Client: The target is large ribosomal subunit protein uL29, from TACK group archaea. Its site is mostly helical, mixing charged and nonpolar side chains.

Target sequence: MPLVRLSELREMDRKSLEDKLLELKRELFRVRVQKAVSGQLDNPSVEKELRKSIARVLTVMRERGYIKPRRRL

Starting antibody Fv: VH: EVKLVESGGGLVAPGGSLKLSCAASGFSFKDSAMSWVRQTPEKRLEWVAYIFQKIWLTYYPDTVKGRFTISRDNAKNTLYLQMSSLKSEDTAIYYCIRFQSSEAYWGQGTTLTVSS VL: DVLMTQTPLSLPVSLGDQASISCRSSQTLIHDPELAQFEWYLQKPGQSPKLLIYRISNRASGVPDRFSGSGSGTDFTLKISRVEAEDLGVYYCFQDHFTPFTFGGGTKLEIK

Modelled complex:
Amino acid sequence: MPLVRLSELREMDRKSLEDKLLELKRELFRVRVQKAVSGQLDNPSVEKELRKSIARVLTVMRERGYIKPRRRL
Amino acid sequence: EVKLVESGGGLVAPGGSLKLSCAASGFSFKDSAMSWVRQTPEKRLEWVAYIFQKIWLTYYPDTVKGRFTISRDNAKNTLYLQMSSLKSEDTAIYYCIRFQSSEAYWGQGTTLTVSS
Amino acid sequence: DVLMTQTPLSLPVSLGDQASISCRSSQTLIHDPELAQFEWYLQKPGQSPKLLIYRISNRASGVPDRFSGSGSGTDFTLKISRVEAEDLGVYYCFQDHFTPFTFGGGTKLEIK
Repeated sequence: MPLVRLSELREMDRKSLEDKLLELKRELFRVRVQKAVSGQLDNPSVEKELRKSIARVLTVMRERGYIKPRRRL
Repeated sequence: EVKLVESGGGLVAPGGSLKLSCAASGFSFKDSAMSWVRQTPEKRLEWVAYIFQKIWLTYYPDTVKGRFTISRDNAKNTLYLQMSSLKSEDTAIYYCIRFQSSEAYWGQGTTLTVSS
Repeated sequence: DVLMTQTPLSLPVSLGDQASISCRSSQTLIHDPELAQFEWYLQKPGQSPKLLIYRISNRASGVPDRFSGSGSGTDFTLKISRVEAEDLGVYYCFQDHFTPFTFGGGTKLEIK
């Protein structure tokens, strides 16, 4: 199961989406530092789930025009 | 109103075990990362455990790693700290904390005393 | 581990004075200002600590504007423009950027 679903994110207002994005980015940073220090994670899939969750938040924010489309395509 | 209520503290002999609980209300517990922080008799604040909103991501400092286990029951809105191999250095007030981007809420604390 | 060093350990003031509290980290905490994970807490006598400043310089809800935070890299400062009796207590800096998360040793703000 994804950490967050697109359906849940689409019900959030701008501030809630921005807060969620920040929270996920901070957690991804911590996970990457832990991996670099110990060489592996207790749960190997957690980094991938965090990246996917960030992408889902960004998708919703782009759909609503809160952030600019990616330059490529 | 955010409310965090710790319980389960007490007097324990060295080498003993104890489990703390924290009842949470007033916010979406399942969507919140949670921590335990302790305050020593010397008033130093020490972080002791963190659990993300999903149970598979936990962090501990080396001082408690292998002895303390943080866990959560999202259906009961309850955070736990299982402590074993307790030492006199673990004597402290233990706080349950909800950290968030622009907010932090601390419970009132529960006291653990480790003494012979 | 990131060591958080607060100075001074004790800061006696008169009411109405300006107060300044320093926190220095043993490593750089700011790579992206939006992701900065540095906070100030105040613990008043008989109470749990309460958030004062988040992300270096943002006042938490209900915190008076006489409190201001600043800093970058390894050097962080909390200022109180005019100290009031309700401001007395112990101030702690905190970082949750790197594990283990660490607090400063505290600065006791007290009346002369």

Consultant: Every structure and binding verdict here comes from computation, not experiment. HC and LC mark the antibody's heavy and light chains, each numbered sequentially; unprefixed residues are the target's.

Client: Is the first round, HC W56->A + LC Q37->N, bad news for binding? HC W56 has no stable contact, and LC Q37 rests against R26.

Consultant: Neither good nor bad, as predicted, so the starting design remains the current lead. LC N37 stays against R26 and adds a hydrogen bond, without evident benefit.

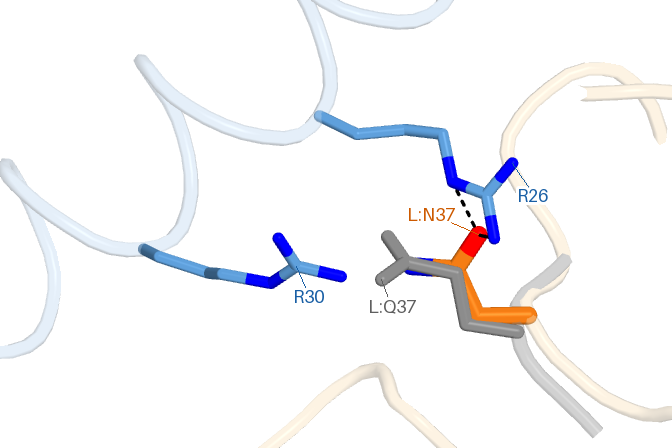
LC Q37->N beside R26 and R30, with the old side chain gray, the new orange and target residues blue. Throughout, dashed lines are the polar contacts of just the one model drawn; only those that persist from model to model count as bonds in the text.

Client: Does HC Y50->L + HC Y59->Q improve or worsen binding? Both tyrosines hydrogen-bond to E27 and contact R30.

Consultant: It greatly worsens predicted binding. No reliable pose emerges, so I can only infer that at least one ring matters.

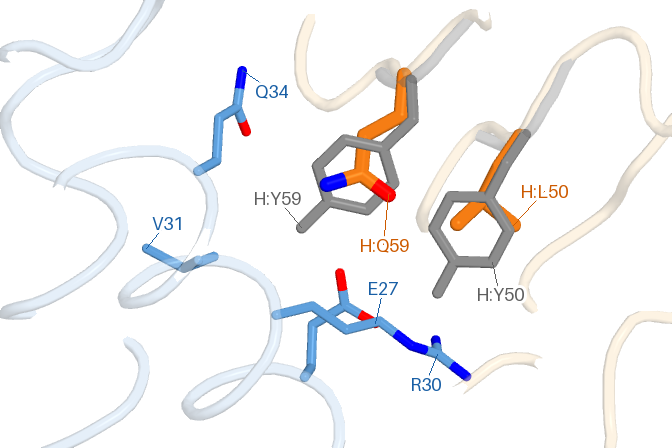
HC Y50->L + HC Y59->Q, overlaid on the earlier pose near E27 and R30.

Client: Is HC K30->R + HC Q53->Y + LC T99->I an improvement? Only HC Q53 reaches the target, grazing L3, K20 and E23.

Consultant: Yes, a predicted improvement, and it becomes the current lead. HC Y53 lies against L3 and E23 and hydrogen-bonds to K20, while LC I99 brushes R30 and Q34. The tyrosine's broader surface may help, though its effect isn't isolated.

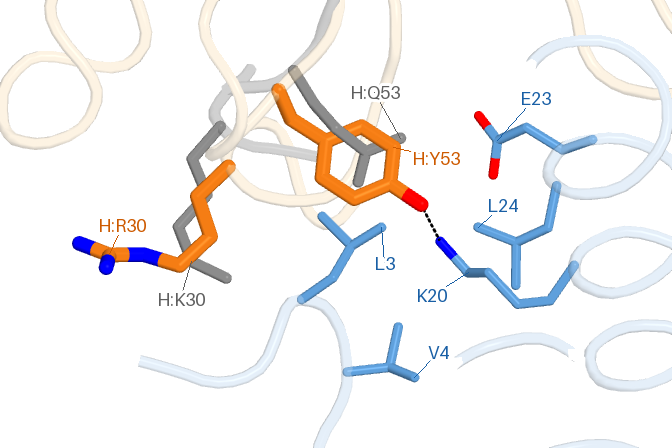
HC Q53->Y + HC K30->R, with L3, K20 and E23.

Client: Is HC S101->V + LC F98->A bad news? The serine meets D19 and L22, the phenylalanine F29.

Consultant: No, the prediction is good news, and both carry forward. HC V101 additionally reaches R26; LC A98 loses F29, but LC H31 takes it up. Valine plausibly suits nonpolar L22 better.

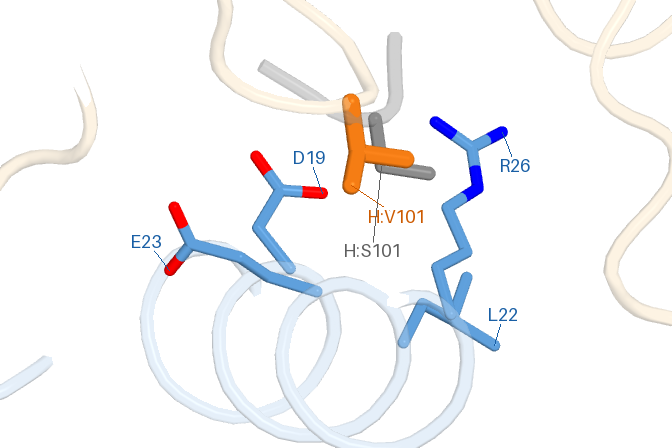
HC S101->V near D19, L22 and R26.

Client: Does HC D31->Q + LC F101->A help or hurt? The aspartate sits near like-charged E8, its backbone bonding to K20, and the phenylalanine touches R30.

Consultant: Neither; predicted binding looks unchanged, so the current lead stays. HC Q31 hydrogen-bonds to E8 and meets V4, while LC A101 loses R30. Gain and loss may cancel.

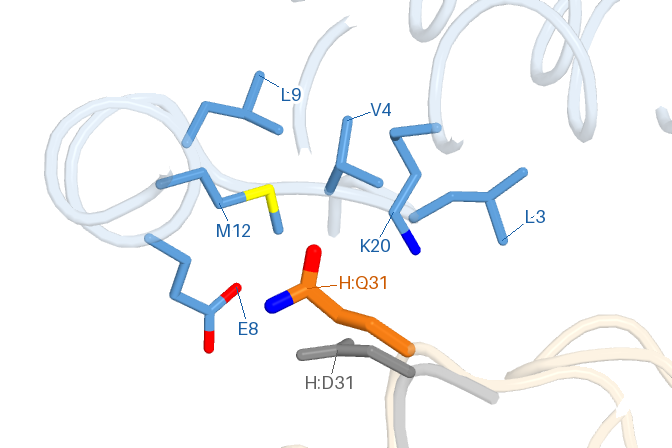
HC D31->Q near V4, E8 and K20.

Client: Is HC D31->N + LC H31->Y an improvement? That replaces the same aspartate and the histidine against F29.

Consultant: No, modelled binding is neither better nor worse. HC N31 hydrogen-bonds to E8, but LC Y31 leaves F29 and LC D96 loses its salt bridge to R30, perhaps another even trade.

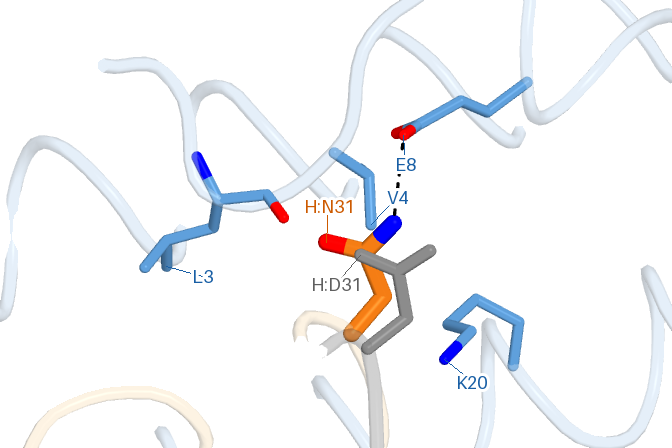
HC D31->N near V4, E8 and K20.

Client: Is HC F52->Y + HC W56->T + HC L57->K bad news? In order, they contact E27 and L50, N43 and V46, and E27 and V31.

Consultant: Yes, very bad news for predicted binding, with no trustworthy pose. Making this loop more polar probably suits its nonpolar neighbours poorly.

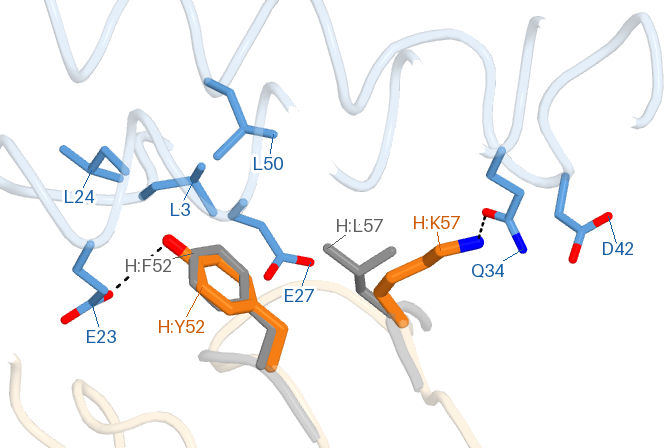
HC F52->Y + HC L57->K, with E23, E27 and L50.

Client: Does HC F52->Y + HC Y53->Q + HC S102->Y improve or worsen things? HC F52 meets E27 and L50, HC Y53 holds L3, K20 and E23, and HC S102 hydrogen-bonds to D19.

Consultant: It sharply worsens predicted binding. HC Y52 bonds to E23 but leaves L50, while HC Q53 and HC Y102 only skim the target. The lost packing and hydrogen bonds likely outweigh the gain.

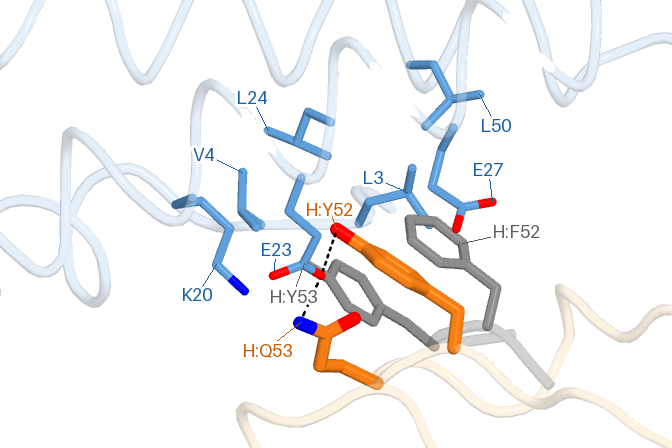
HC F52->Y + HC Y53->Q, with K20, E23 and L50.

Client: Is HC L57->D + HC F99->W + LC L35->I an improvement? HC L57 touches E27 and V31, HC F99 grazes E23, and LC L35 contacts K25 and R26.

Consultant: No, a predicted regression. HC D57 trades packing for a negative charge beside E27, suggesting repulsion. HC W99 still only grazes E23, and LC I35 loses K25.

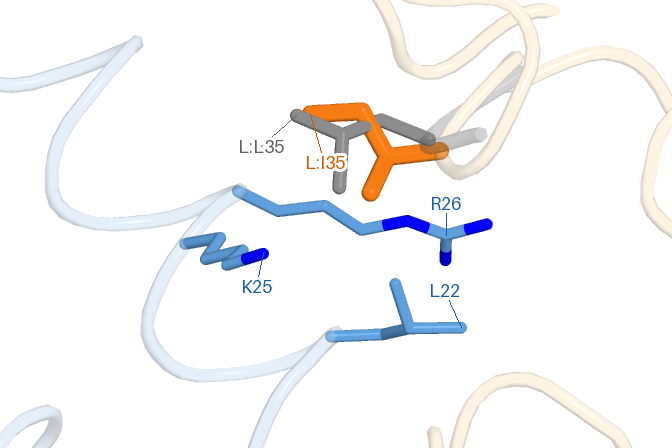
LC L35->I near L22, K25 and R26.

Client: Is HC Y53->G + HC V101->Y + LC A36->D bad news? The tyrosine holds L3, K20 and E23, the valine D19, L22 and R26; the alanine's backbone bonds to R26.

Consultant: Yes, computed binding is far worse. HC G53 makes no lasting contact, HC Y101 loses D19, and LC D36 scarcely reaches R26. Removing the HC Y53 ring is one plausible cause.

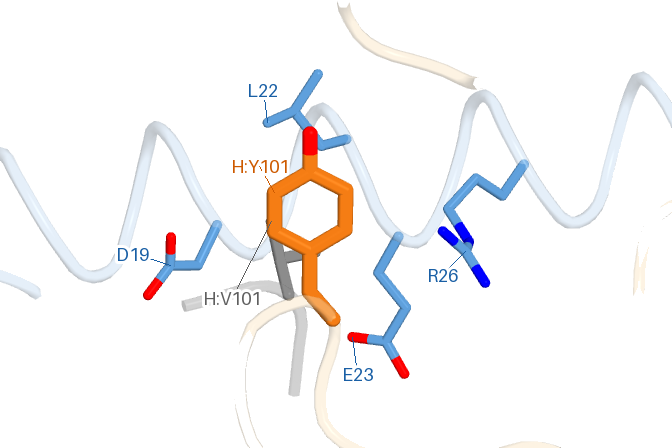
HC V101->Y near D19, L22 and R26.

Client: Does HC Y53->R + HC Y59->R help or hurt? HC Y53 hydrogen-bonds to K20 and E23; HC Y59 bonds to E27 and leans on R30.

Consultant: It hurts predicted binding, although HC R59 forms a salt bridge with E27. HC R53 lands near positive K20, and repulsion plus lost ring packing may explain the decline.

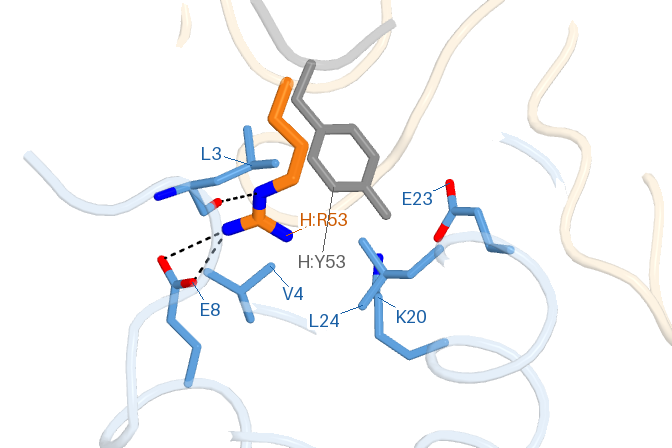
HC Y53->R near L3, V4 and K20.

Client: Is HC Q100->G + LC Q37->N + LC P100->T an improvement? HC Q100 brushes D19, LC Q37 meets R26, and the proline has no regular partner.

Consultant: Yes, a modelled improvement, and all three join the current lead. HC G100 grazes R26 and LC N37 stays against it, which hardly explains the gain. Elsewhere, HC K54 and HC I55 add contacts with L3, so the loops may settle differently.

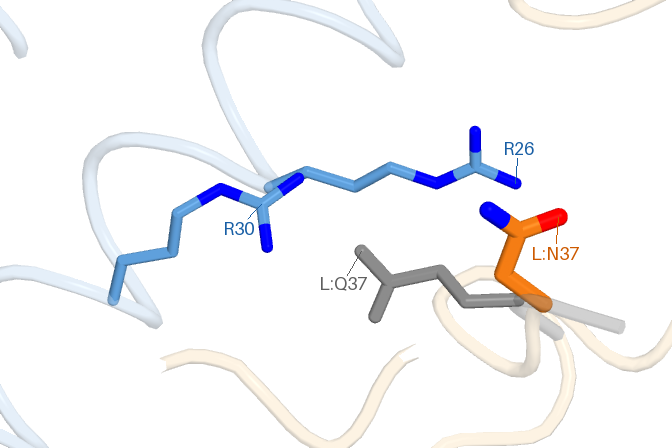
LC Q37->N beside R26 and R30.

Client: Is HC Y50->E + HC Y59->S + LC R55->F bad news? Together the tyrosines cover E27, R30 and Q34; the arginine touches L22 near like-charged R26.

Consultant: Yes, predicted binding falls steeply. HC E50 pairs with R30 but sits beside negative E27, HC S59 loses contact, and LC F55 keeps L22. A salt bridge apparently cannot replace the two rings.

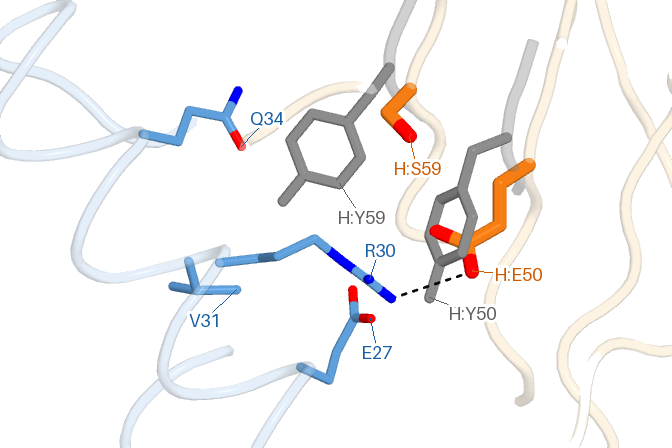
HC Y50->E + HC Y59->S near E27, R30 and Q34.

Client: Does HC G100->E + HC V101->K improve or worsen binding? The glycine grazes R26; the valine lies against D19, L22 and E23.

Consultant: It worsens predicted binding. HC E100 pairs with R30 but also neighbours E27, while HC K101 holds nothing steadily. Repulsion and lost packing could both contribute.

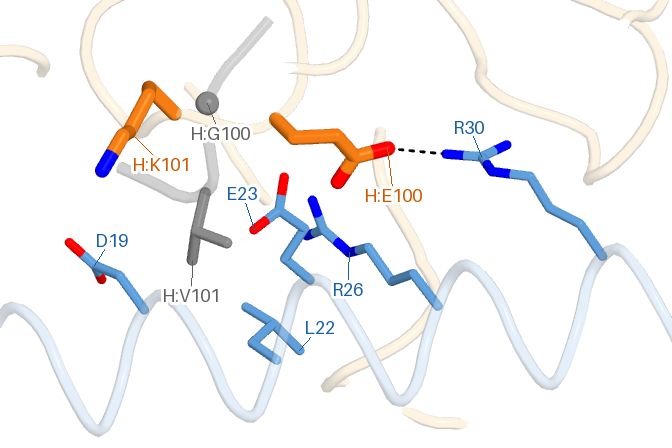
HC G100->E + HC V101->K, with L22, E23 and R30.

Client: Is HC D31->T + HC A33->V an improvement? The aspartate still neighbours E8, and the alanine just reaches E23.

Consultant: Yes, a predicted improvement, and both are kept. HC T31 retains the backbone bond to K20, and HC V33 presses against E23. Since other rounds removing that charge come out level, the valine's packing may matter, though nothing isolates it.

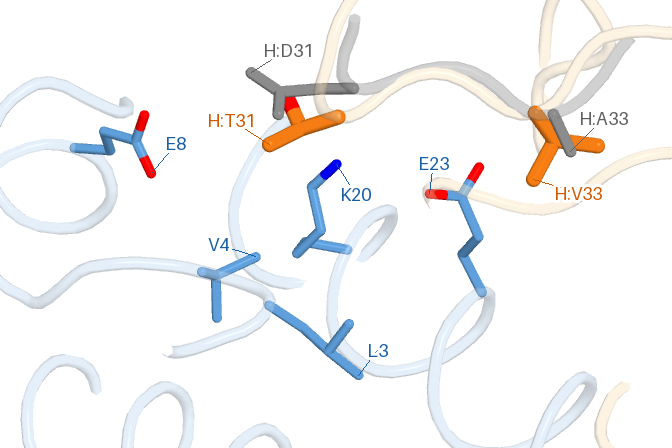
HC D31->T + HC A33->V, with E8, K20 and E23.

Client: Is HC Y50->F + HC F99->L bad news? The tyrosine touches and hydrogen-bonds to E27 and R30; HC F99 skims E23.

Consultant: No, neither good nor bad in the prediction, so the current lead stands. HC F50 loses both bonds but stays against R30, suggesting the ring matters more than the hydroxyl. HC L99 still skims E23.

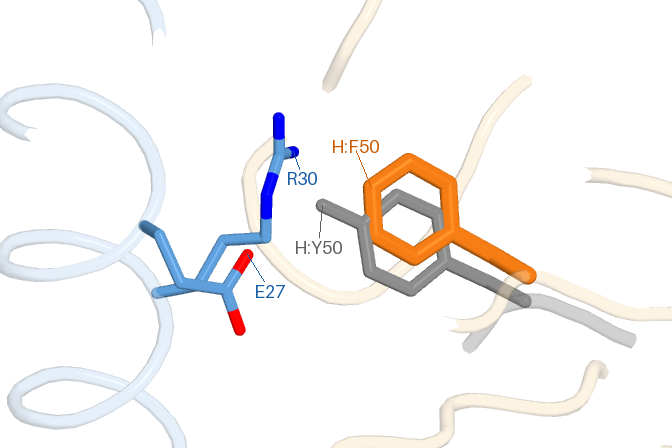
HC Y50->F beside E27 and R30.

Client: Does HC L57->V + LC I99->T help or hurt? The leucine contacts E27 and V46, the isoleucine R30 and V33.

Consultant: Neither; modelled binding looks level, and neither is kept. HC V57 makes only glancing contacts, and LC T99 retains just R30. Modest trimming seems tolerated here.

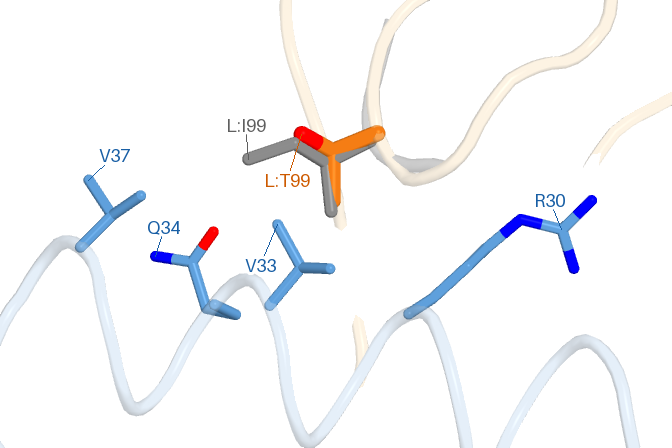
LC I99->T near R30 and V33.

Client: Which design is best overall?

Consultant: The current lead, predicted to bind far better than the start. It carries HC K30->R + HC D31->T + HC A33->V + HC Q53->Y + HC Q100->G + HC S101->V + LC Q37->N + LC F98->A + LC T99->I + LC P100->T.

Final sequences: VH: EVKLVESGGGLVAPGGSLKLSCAASGFSFRTSVMSWVRQTPEKRLEWVAYIFYKIWLTYYPDTVKGRFTISRDNAKNTLYLQMSSLKSEDTAIYYCIRFGVSEAYWGQGTTLTVSS VL: DVLMTQTPLSLPVSLGDQASISCRSSQTLIHDPELANFEWYLQKPGQSPKLLIYRISNRASGVPDRFSGSGSGTDFTLKISRVEAEDLGVYYCFQDHAITFTFGGGTKLEIK

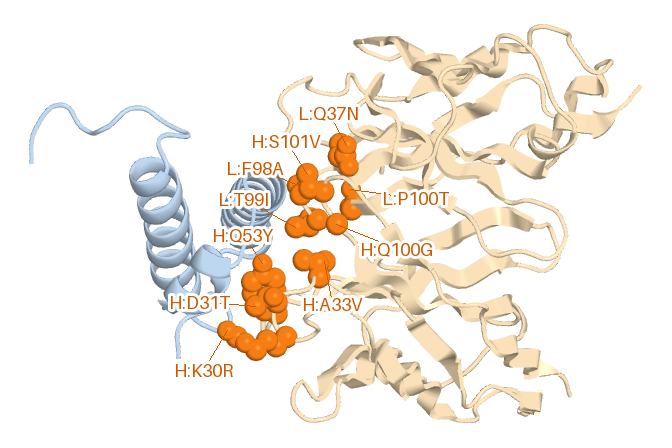
The final complex, with the target pale blue, the binder pale orange and changed side chains as orange spheres.

Client: What does this target want from a binder?

Consultant: The predictions favor an aromatic core in the second HC binding loop: rings at HC 50 and HC 59 against E27 and R30, phenylalanine at HC 52 reaching L50, and tyrosine at HC 53 spanning L3, K20 and E23. Around it they favor compact nonpolar side chains at HC 33, HC 57 and HC 101, glycine at HC 100, and LC D96 paired with R30.

They disfavor stripping those rings or adding charge beside K20 or E27. Opposite charges sit close together on this surface, so a side chain attracting one can repel another. Because the mutations come in groups, each single-position preference remains an inference.